# Design review: a nanobody against a Neisseriaceae periplasmic protein

Target, a periplasmic protein from Neisseriaceae: MKKALFVLLTASALFANAADKEPQIQSNSSSVTDNAFINSIAAASIGMGAKEPLAISETQANGKQTLIVSGSNGTTCRIPVANNHMTGISCK

Starting nanobody, numbered sequentially along the chain: QVKLEESGGGLVQAGGSLRLSCAASERLFDYDRMAWFRQAPGAEREFVAVIVIGDGRGYYADSVKGRFTISRDNAKVTVYLQMNNLKREDTAVYFCAVFRIDPRRPGFIDSEYWGQGTQVTVSS

All structures and binding outcomes described here came from computational prediction, and none was measured.

## CDR3 and the contacts around target Gly47

Trial 1 changed Phe108 to Met in the binder's CDR3, and predicted binding was about the same. The pose shifted, but methionine lay against target Lys92 as phenylalanine had. A flexible nonpolar side chain could apparently stand in for the ring beside the lysine's hydrocarbon stem. The starting design remained the incumbent.

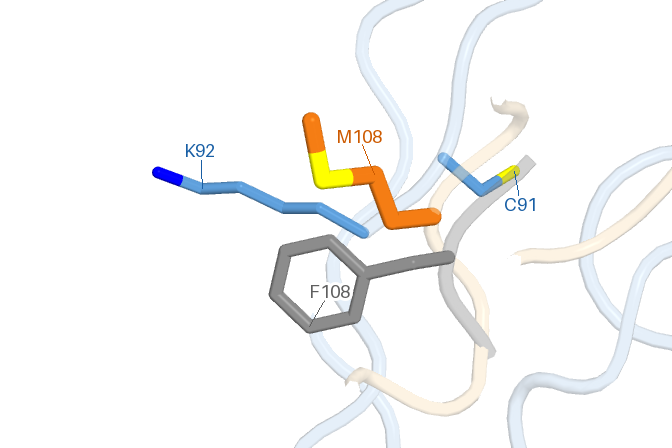
Phe108 to Met beside target Cys91 and Lys92, with the old side chain gray, the new one orange and target residues blue. These views use one predicted model apiece and draw its polar contacts as dashes; some don't hold up in repeat predictions, and the text doesn't count them.

Trial 2 combined Arg33 to Lys, Phe99 to Leu and Phe108 to His, and was predicted to impair binding severely. In the incumbent, Arg33 of CDR1 hydrogen-bonded to the backbone of target Gly47 and joined Phe99 of CDR3 against target Met48. The variant could not be placed reliably, so no single substitution could be blamed, and it was dropped.

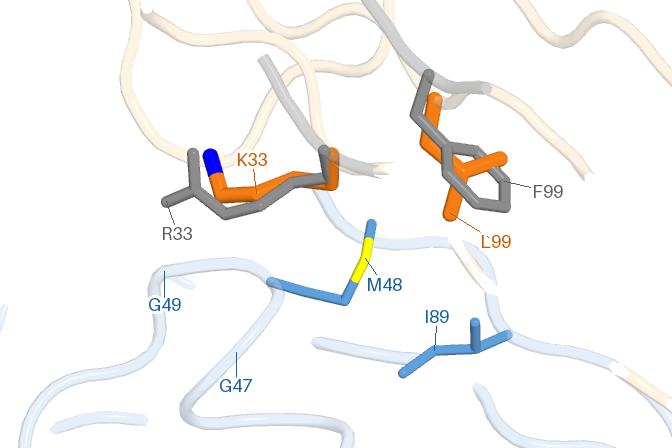
Arg33 to Lys and Phe99 to Leu near target Gly47, Met48 and Ile89.

Trial 3 changed only Arg33 to Gln, which the calculation strongly disfavored. Again no dependable pose emerged. Glutamine can donate hydrogen bonds, but it is shorter and uncharged, and it probably could not both reach the target's Gly47 backbone and cover Met48. Arg33 stayed.

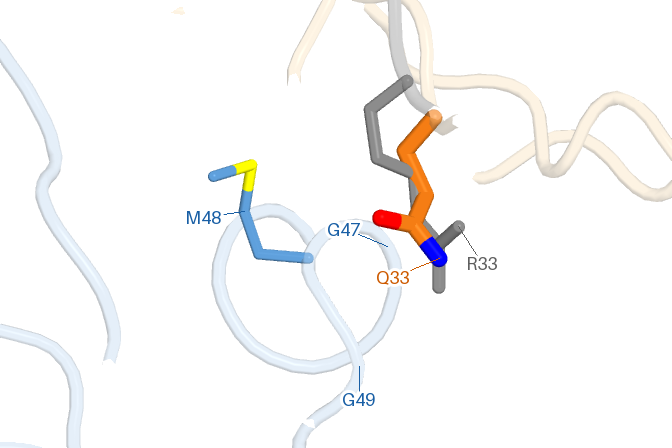
Arg33 to Gln beside target Gly47, Met48 and Gly49.

Trial 4 paired Arg33 to Asn with Tyr59 to Ile, and predicted binding was far weaker. Tyr59, in CDR2, had rested on Ala43, Ile46 and Gly47 of a target helix, where small residues leave room for a flat ring. The variant's placement was uncertain, and it was discarded. Losing the arginine might have been enough to explain the result.

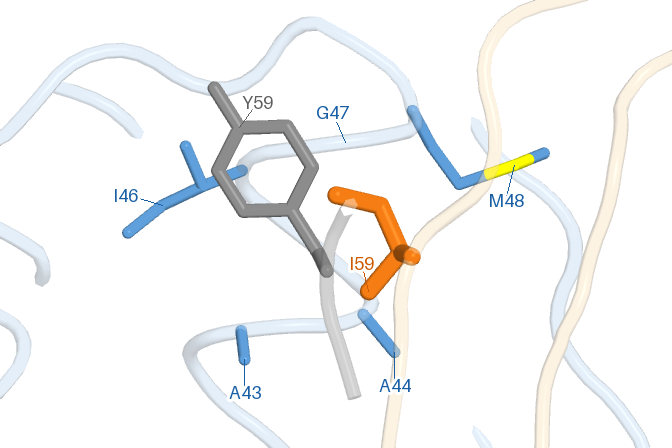
Tyr59 to Ile near target Ala43, Ile46 and Gly47.

In trial 5, Tyr59 to Gly and Phe108 to Asn were together predicted to diminish binding. The pose moved, and neither new residue held a steady contact with the target. Removing the rings from the target helix and from Lys92 plausibly cost buried nonpolar surface, though their shares could not be separated. The incumbent stood.

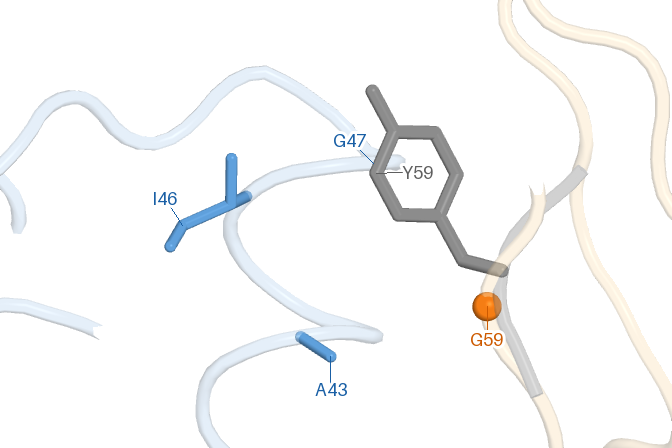
Tyr59 to Gly beside target Ala43, Ile46 and Gly47.

Trial 6 made Arg33 to Leu and Gly107 to Trp, a pair predicted to impair binding greatly. Gly107 in CDR3 had formed a main-chain hydrogen bond with target Lys92, and the variant gave no trustworthy pose. Leucine has no side-chain donor for target Gly47, and tryptophan may have crowded the close approach of the backbones. Neither was kept.

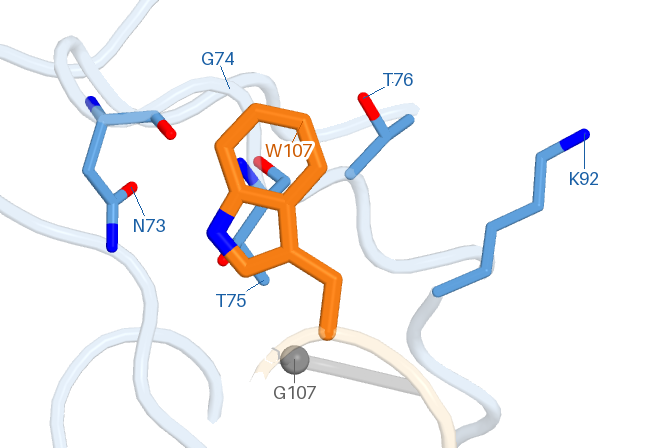
Gly107 to Trp near target Thr75 and Lys92, with the variant laid onto the earlier design's pose.

## The target's terminal strand and Met48

Trial 7 introduced Phe108 to Tyr and Ile109 to Val, and was predicted to improve binding. The pose shifted, with Tyr108 still against target Lys92. Val109 kept the main-chain hydrogen bond and packing with target Cys91 but lacked isoleucine's contact with target Met48. Valine suits strand geometry, and its smaller size may have let CDR3 settle more closely, although neither substitution was tested alone here. This design became the incumbent.

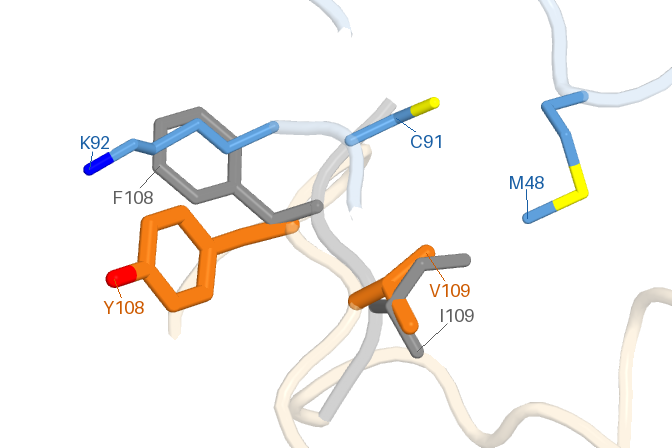
Ile109 to Val and Phe108 to Tyr near target Met48, Cys91 and Lys92.

Trial 8 brought together Met34 to Val, Phe99 to Tyr and Arg104 to Asn, and predicted binding was much stronger. Phe99 had by then been touching target Met48 and Ile89, whereas Tyr99 touched only Met48. Binder positions 34 in CDR1 and 104 in CDR3 had no steady target contact before or after. The contacts therefore did not explain the gain, which may have involved loop shape. All three substitutions were carried forward in the new incumbent.

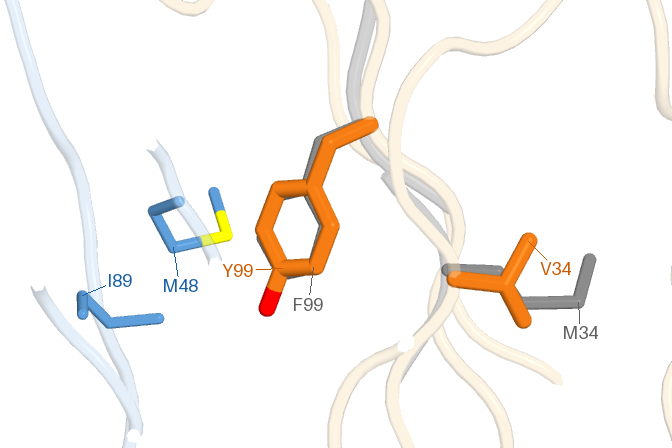
Phe99 to Tyr and Met34 to Val, with target Met48 and Ile89.

Trial 9, Tyr99 to Ile with Gly107 to Phe, was heavily disfavored by the calculation. Ile99 still met target Met48, and Phe107 now lay against it too, but the main-chain bond from position 107 to target Lys92 disappeared. Binder Tyr108 also lost target Lys92, while in the framework Phe37 lost target Thr87 and Phe47 lost its main-chain bond to target Met86. The new nonpolar contact seemed to come at the expense of the wider fit, and the pair was rejected.

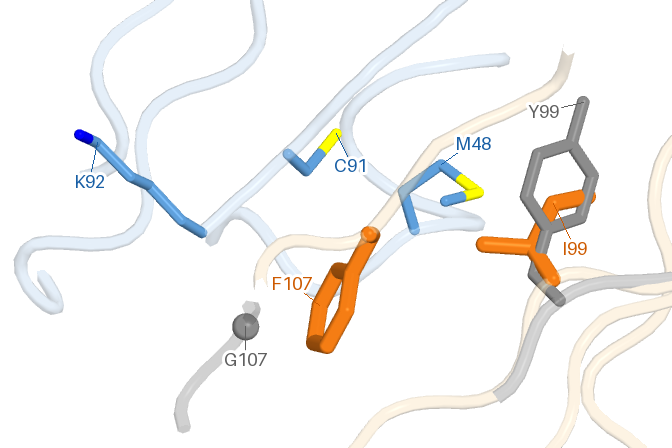
Gly107 to Phe and Tyr99 to Ile near target Met48, Cys91 and Lys92, with the old binder laid onto the new pose.

## CDR2 and CDR3 across the binding face

Trial 10 changed Val50 to Ala in CDR2 and was predicted to diminish binding sharply. Valine had sat against target Gly47, and without it the complex could not be modelled with confidence. Because glycine offers no side chain, the binder probably had to supply the bulk that filled this spot, and alanine was too small. Val50 was retained.

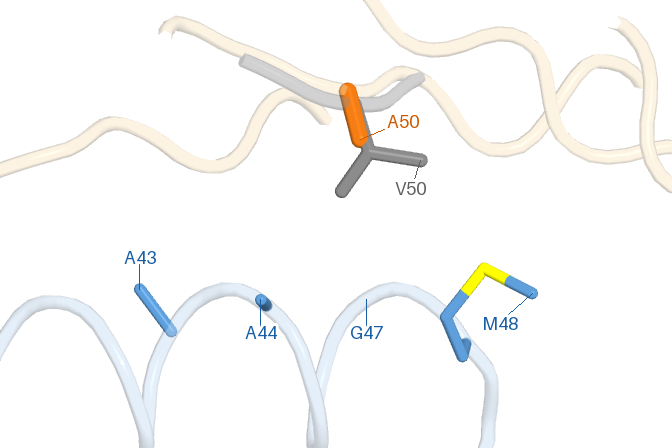
Val50 to Ala near target Ala44, Gly47 and Met48, with the variant laid onto the earlier design's pose.

Trial 11 made Arg57 to Lys, Pro106 to Asp and Tyr108 to Phe, leaving predicted binding essentially unchanged. Binder position 57 in CDR2 still had no steady contact, and position 106 traded a glancing touch on target Thr75 for one on Lys92. Phe108 packed as tyrosine had, suggesting that the hydroxyl mattered little. The incumbent was kept.

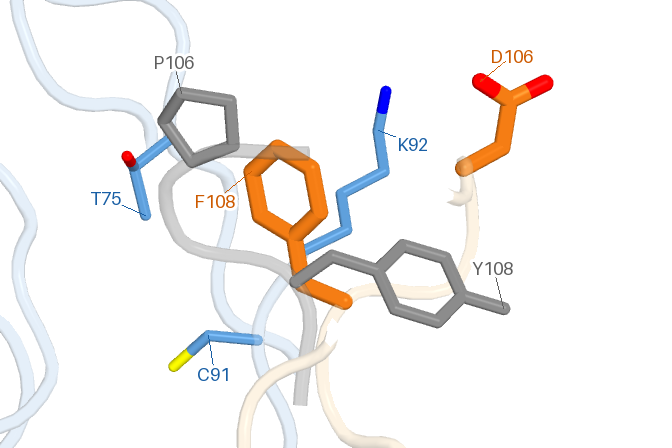
Tyr108 to Phe and Pro106 to Asp near target Thr75, Cys91 and Lys92.

With Arg33 to Thr, Tyr59 to His and Val109 to Thr in trial 12, predicted binding was much weaker. Thr33 only grazed target Gly47 and Met48, without arginine's hydrogen bond. His59 preserved the helix contacts, and Tyr99 gained target Ile89. Thr109 kept its main-chain bond to target Cys91 and exchanged packing for further hydrogen bonding to that backbone. Given trial 3, the missing arginine was the likeliest cause. The variant was set aside.

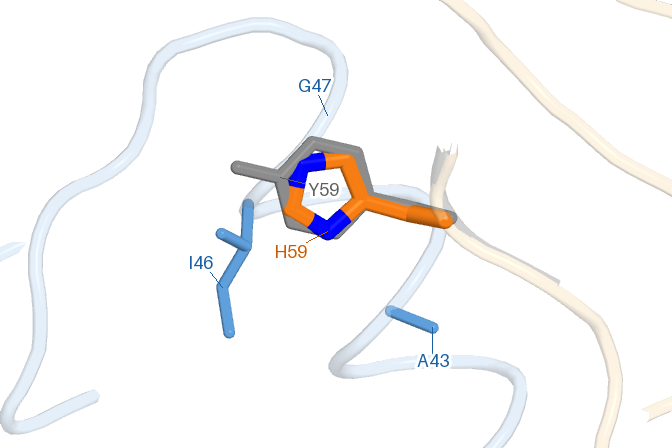
Tyr59 to His against target Ala43, Ile46 and Gly47.

Trial 13 combined Tyr108 to Ile, Val109 to Ile and Glu112 to Lys, all in CDR3, and was predicted to impair binding badly. In a shifted pose, positions 108 and 109 lost their hold on target Lys92 and Cys91, and position 112 brushed target Met48 instead of Ile89. Binder Glu44 left target His85, while binder Lys65 picked up target Asp20. Ile109 had paired with Cys91 in the starting design, so the other substitutions, or the combination, more probably displaced the loop. The incumbent did not change.

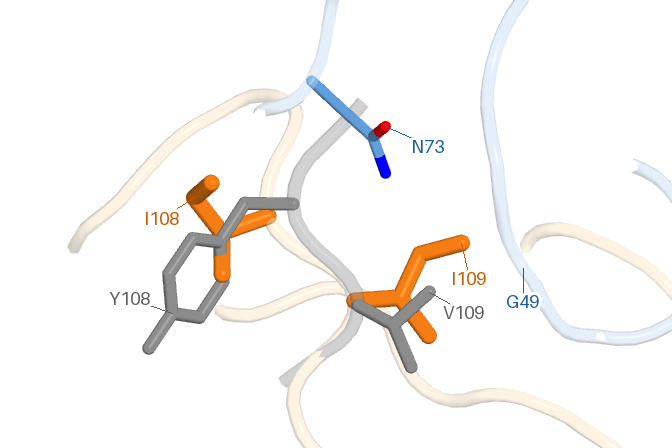
Val109 to Ile and Tyr108 to Ile near target Gly49 and Asn73, with the old binder laid onto the new pose.

## The interface rim and the helix face

Trial 14 changed Phe29 to Ser in CDR1, which was predicted to boost binding. Neither residue made steady contact with the target, yet Tyr99 regained target Ile89 and the backbone of binder Pro106 formed a hydrogen bond to target Thr75. The effect appeared indirect, perhaps because removing a bulky ring let the neighboring CDR3 adjust. This variant became the incumbent.

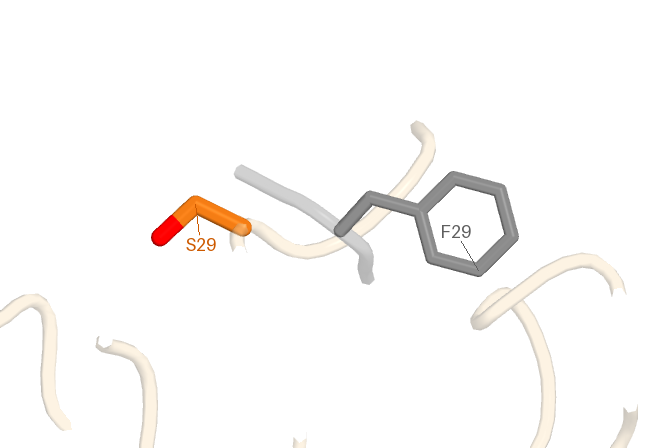
Phe29 to Ser, with no target residue close enough to be drawn.

In trial 15, Glu112 to Arg was disfavored by the calculation. Both side chains only skimmed target Ile89, so the contacts gave no clear explanation. The charge reversal may have disturbed the binder's own loop or its electrostatic match to the target, which would also fit the lysine in trial 13. Glu112 stayed.

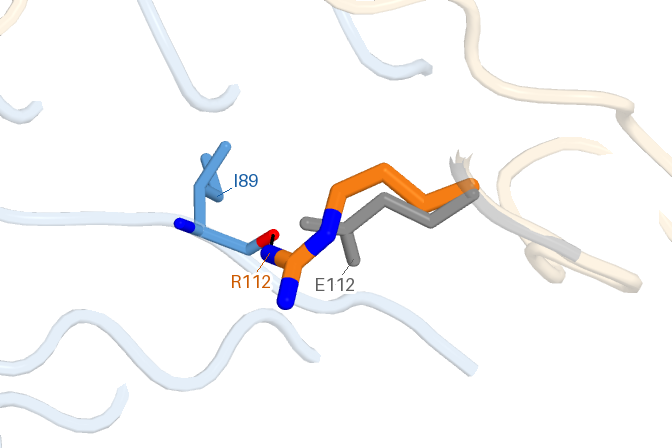
Glu112 to Arg beside target Ile89.

Trial 16 paired Arg33 to Tyr with Gly107 to Gln, and predicted binding became far weaker. Gly107 had by then been only lightly touching target Met48, Thr75, Cys91 and Lys92. No reliable pose was found, and the pair was dropped. Tyrosine's size and hydroxyl may have been a poor match for arginine's bond to target Gly47, though glutamine could also have crowded CDR3.

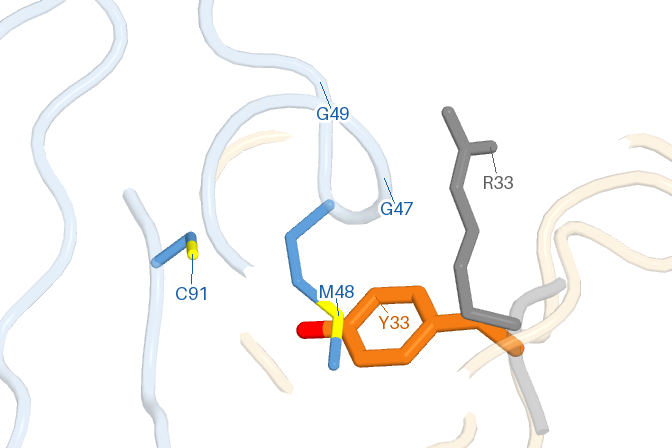
Arg33 to Tyr near target Gly47, Met48 and Cys91.

Trial 17, Tyr31 to Asn with Arg57 to Lys, made no appreciable difference to predicted binding. Neither binder position engaged the target steadily before or after, consistent with sites outside the interface. The incumbent remained.

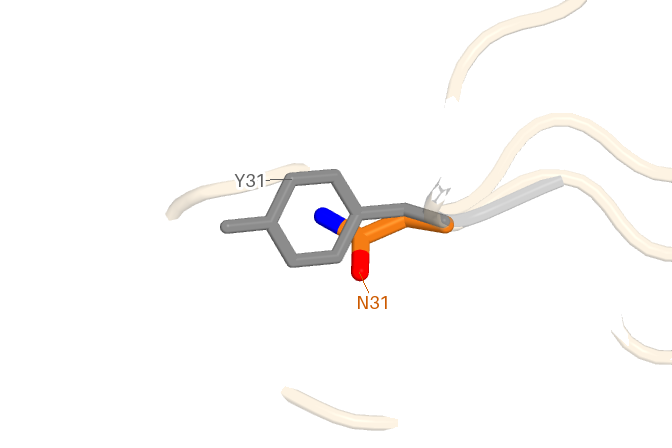
Tyr31 to Asn, with no target residue near enough to be drawn.

Trial 18 made Tyr59 to Ser and Tyr108 to Asp, and was predicted to diminish binding. Ser59 kept target Ala43 but no longer reached Ile46 or Gly47. Asp108 lay against target Lys92 without a salt bridge appearing, and Pro106 lost its bond to target Thr75. Small polar residues seemed to cover these surfaces less well than rings, and neither was adopted.

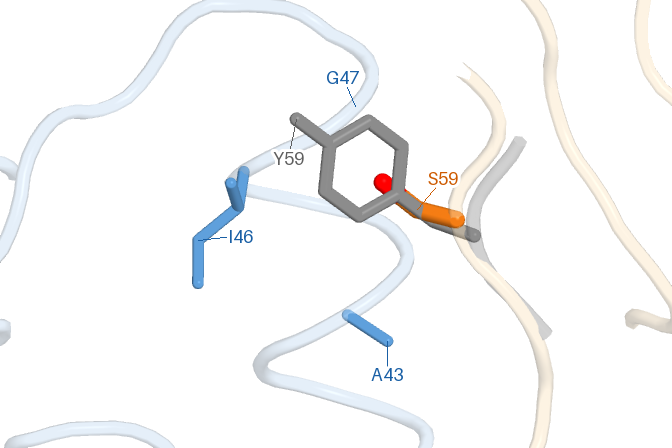
Tyr59 to Ser beside target Ala43, Ile46 and Gly47.

## The resulting interface

The best design was the incumbent from trial 14, carrying Phe29 to Ser, Met34 to Val, Phe99 to Tyr, Arg104 to Asn, Phe108 to Tyr and Ile109 to Val. Its predicted binding was far stronger than the start's, and its interface was modelled with confidence.

Final sequence: QVKLEESGGGLVQAGGSLRLSCAASERLSDYDRVAWFRQAPGAEREFVAVIVIGDGRGYYADSVKGRFTISRDNAKVTVYLQMNNLKREDTAVYFCAVYRIDPNRPGYVDSEYWGQGTQVTVSS

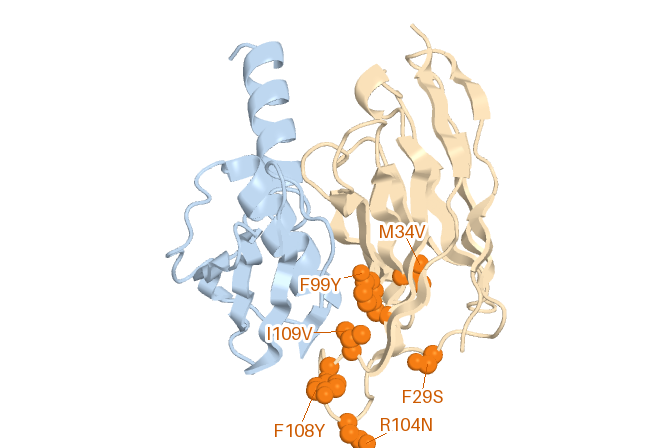
The whole final complex, with the target pale blue, the binder pale orange and side chains that differ from the start as orange spheres.

## What this target wants

Around target Gly47 and Met48, the predictions favored binder Arg33 for its backbone hydrogen bond and Val50 for its nonpolar bulk, the two clearest preferences among single substitutions. They also leaned toward aromatic rings at binder position 59, over target Ala43, Ile46 and Gly47, and at position 99, against target Met48 and Ile89. That evidence came only from combined substitutions.

At the target's terminal strand, the calculation favored main-chain pairing with Cys91 through a branched nonpolar residue at binder position 109, valine in the best design. It accepted Tyr, Phe or Met at 108 against target Lys92, and favored no variant that replaced Gly107.

The binder's framework carried the remaining contacts. Phe37, Glu44, Arg45, Glu46 and Phe47 met the target loop spanning Ala82 to Gly88, and Asp62 met target Ala36 and Ser40. These were never varied, so their preferences remained unknown.

The predictions argued against replacing binder Arg33, shrinking Val50 or putting a positive charge at 112 and, less firmly, against small side chains at 59 and 108 or bulk at 107. They also favored Ser29 off the contact surface, so residues that may shape the loops deserve attention alongside those that touch the target.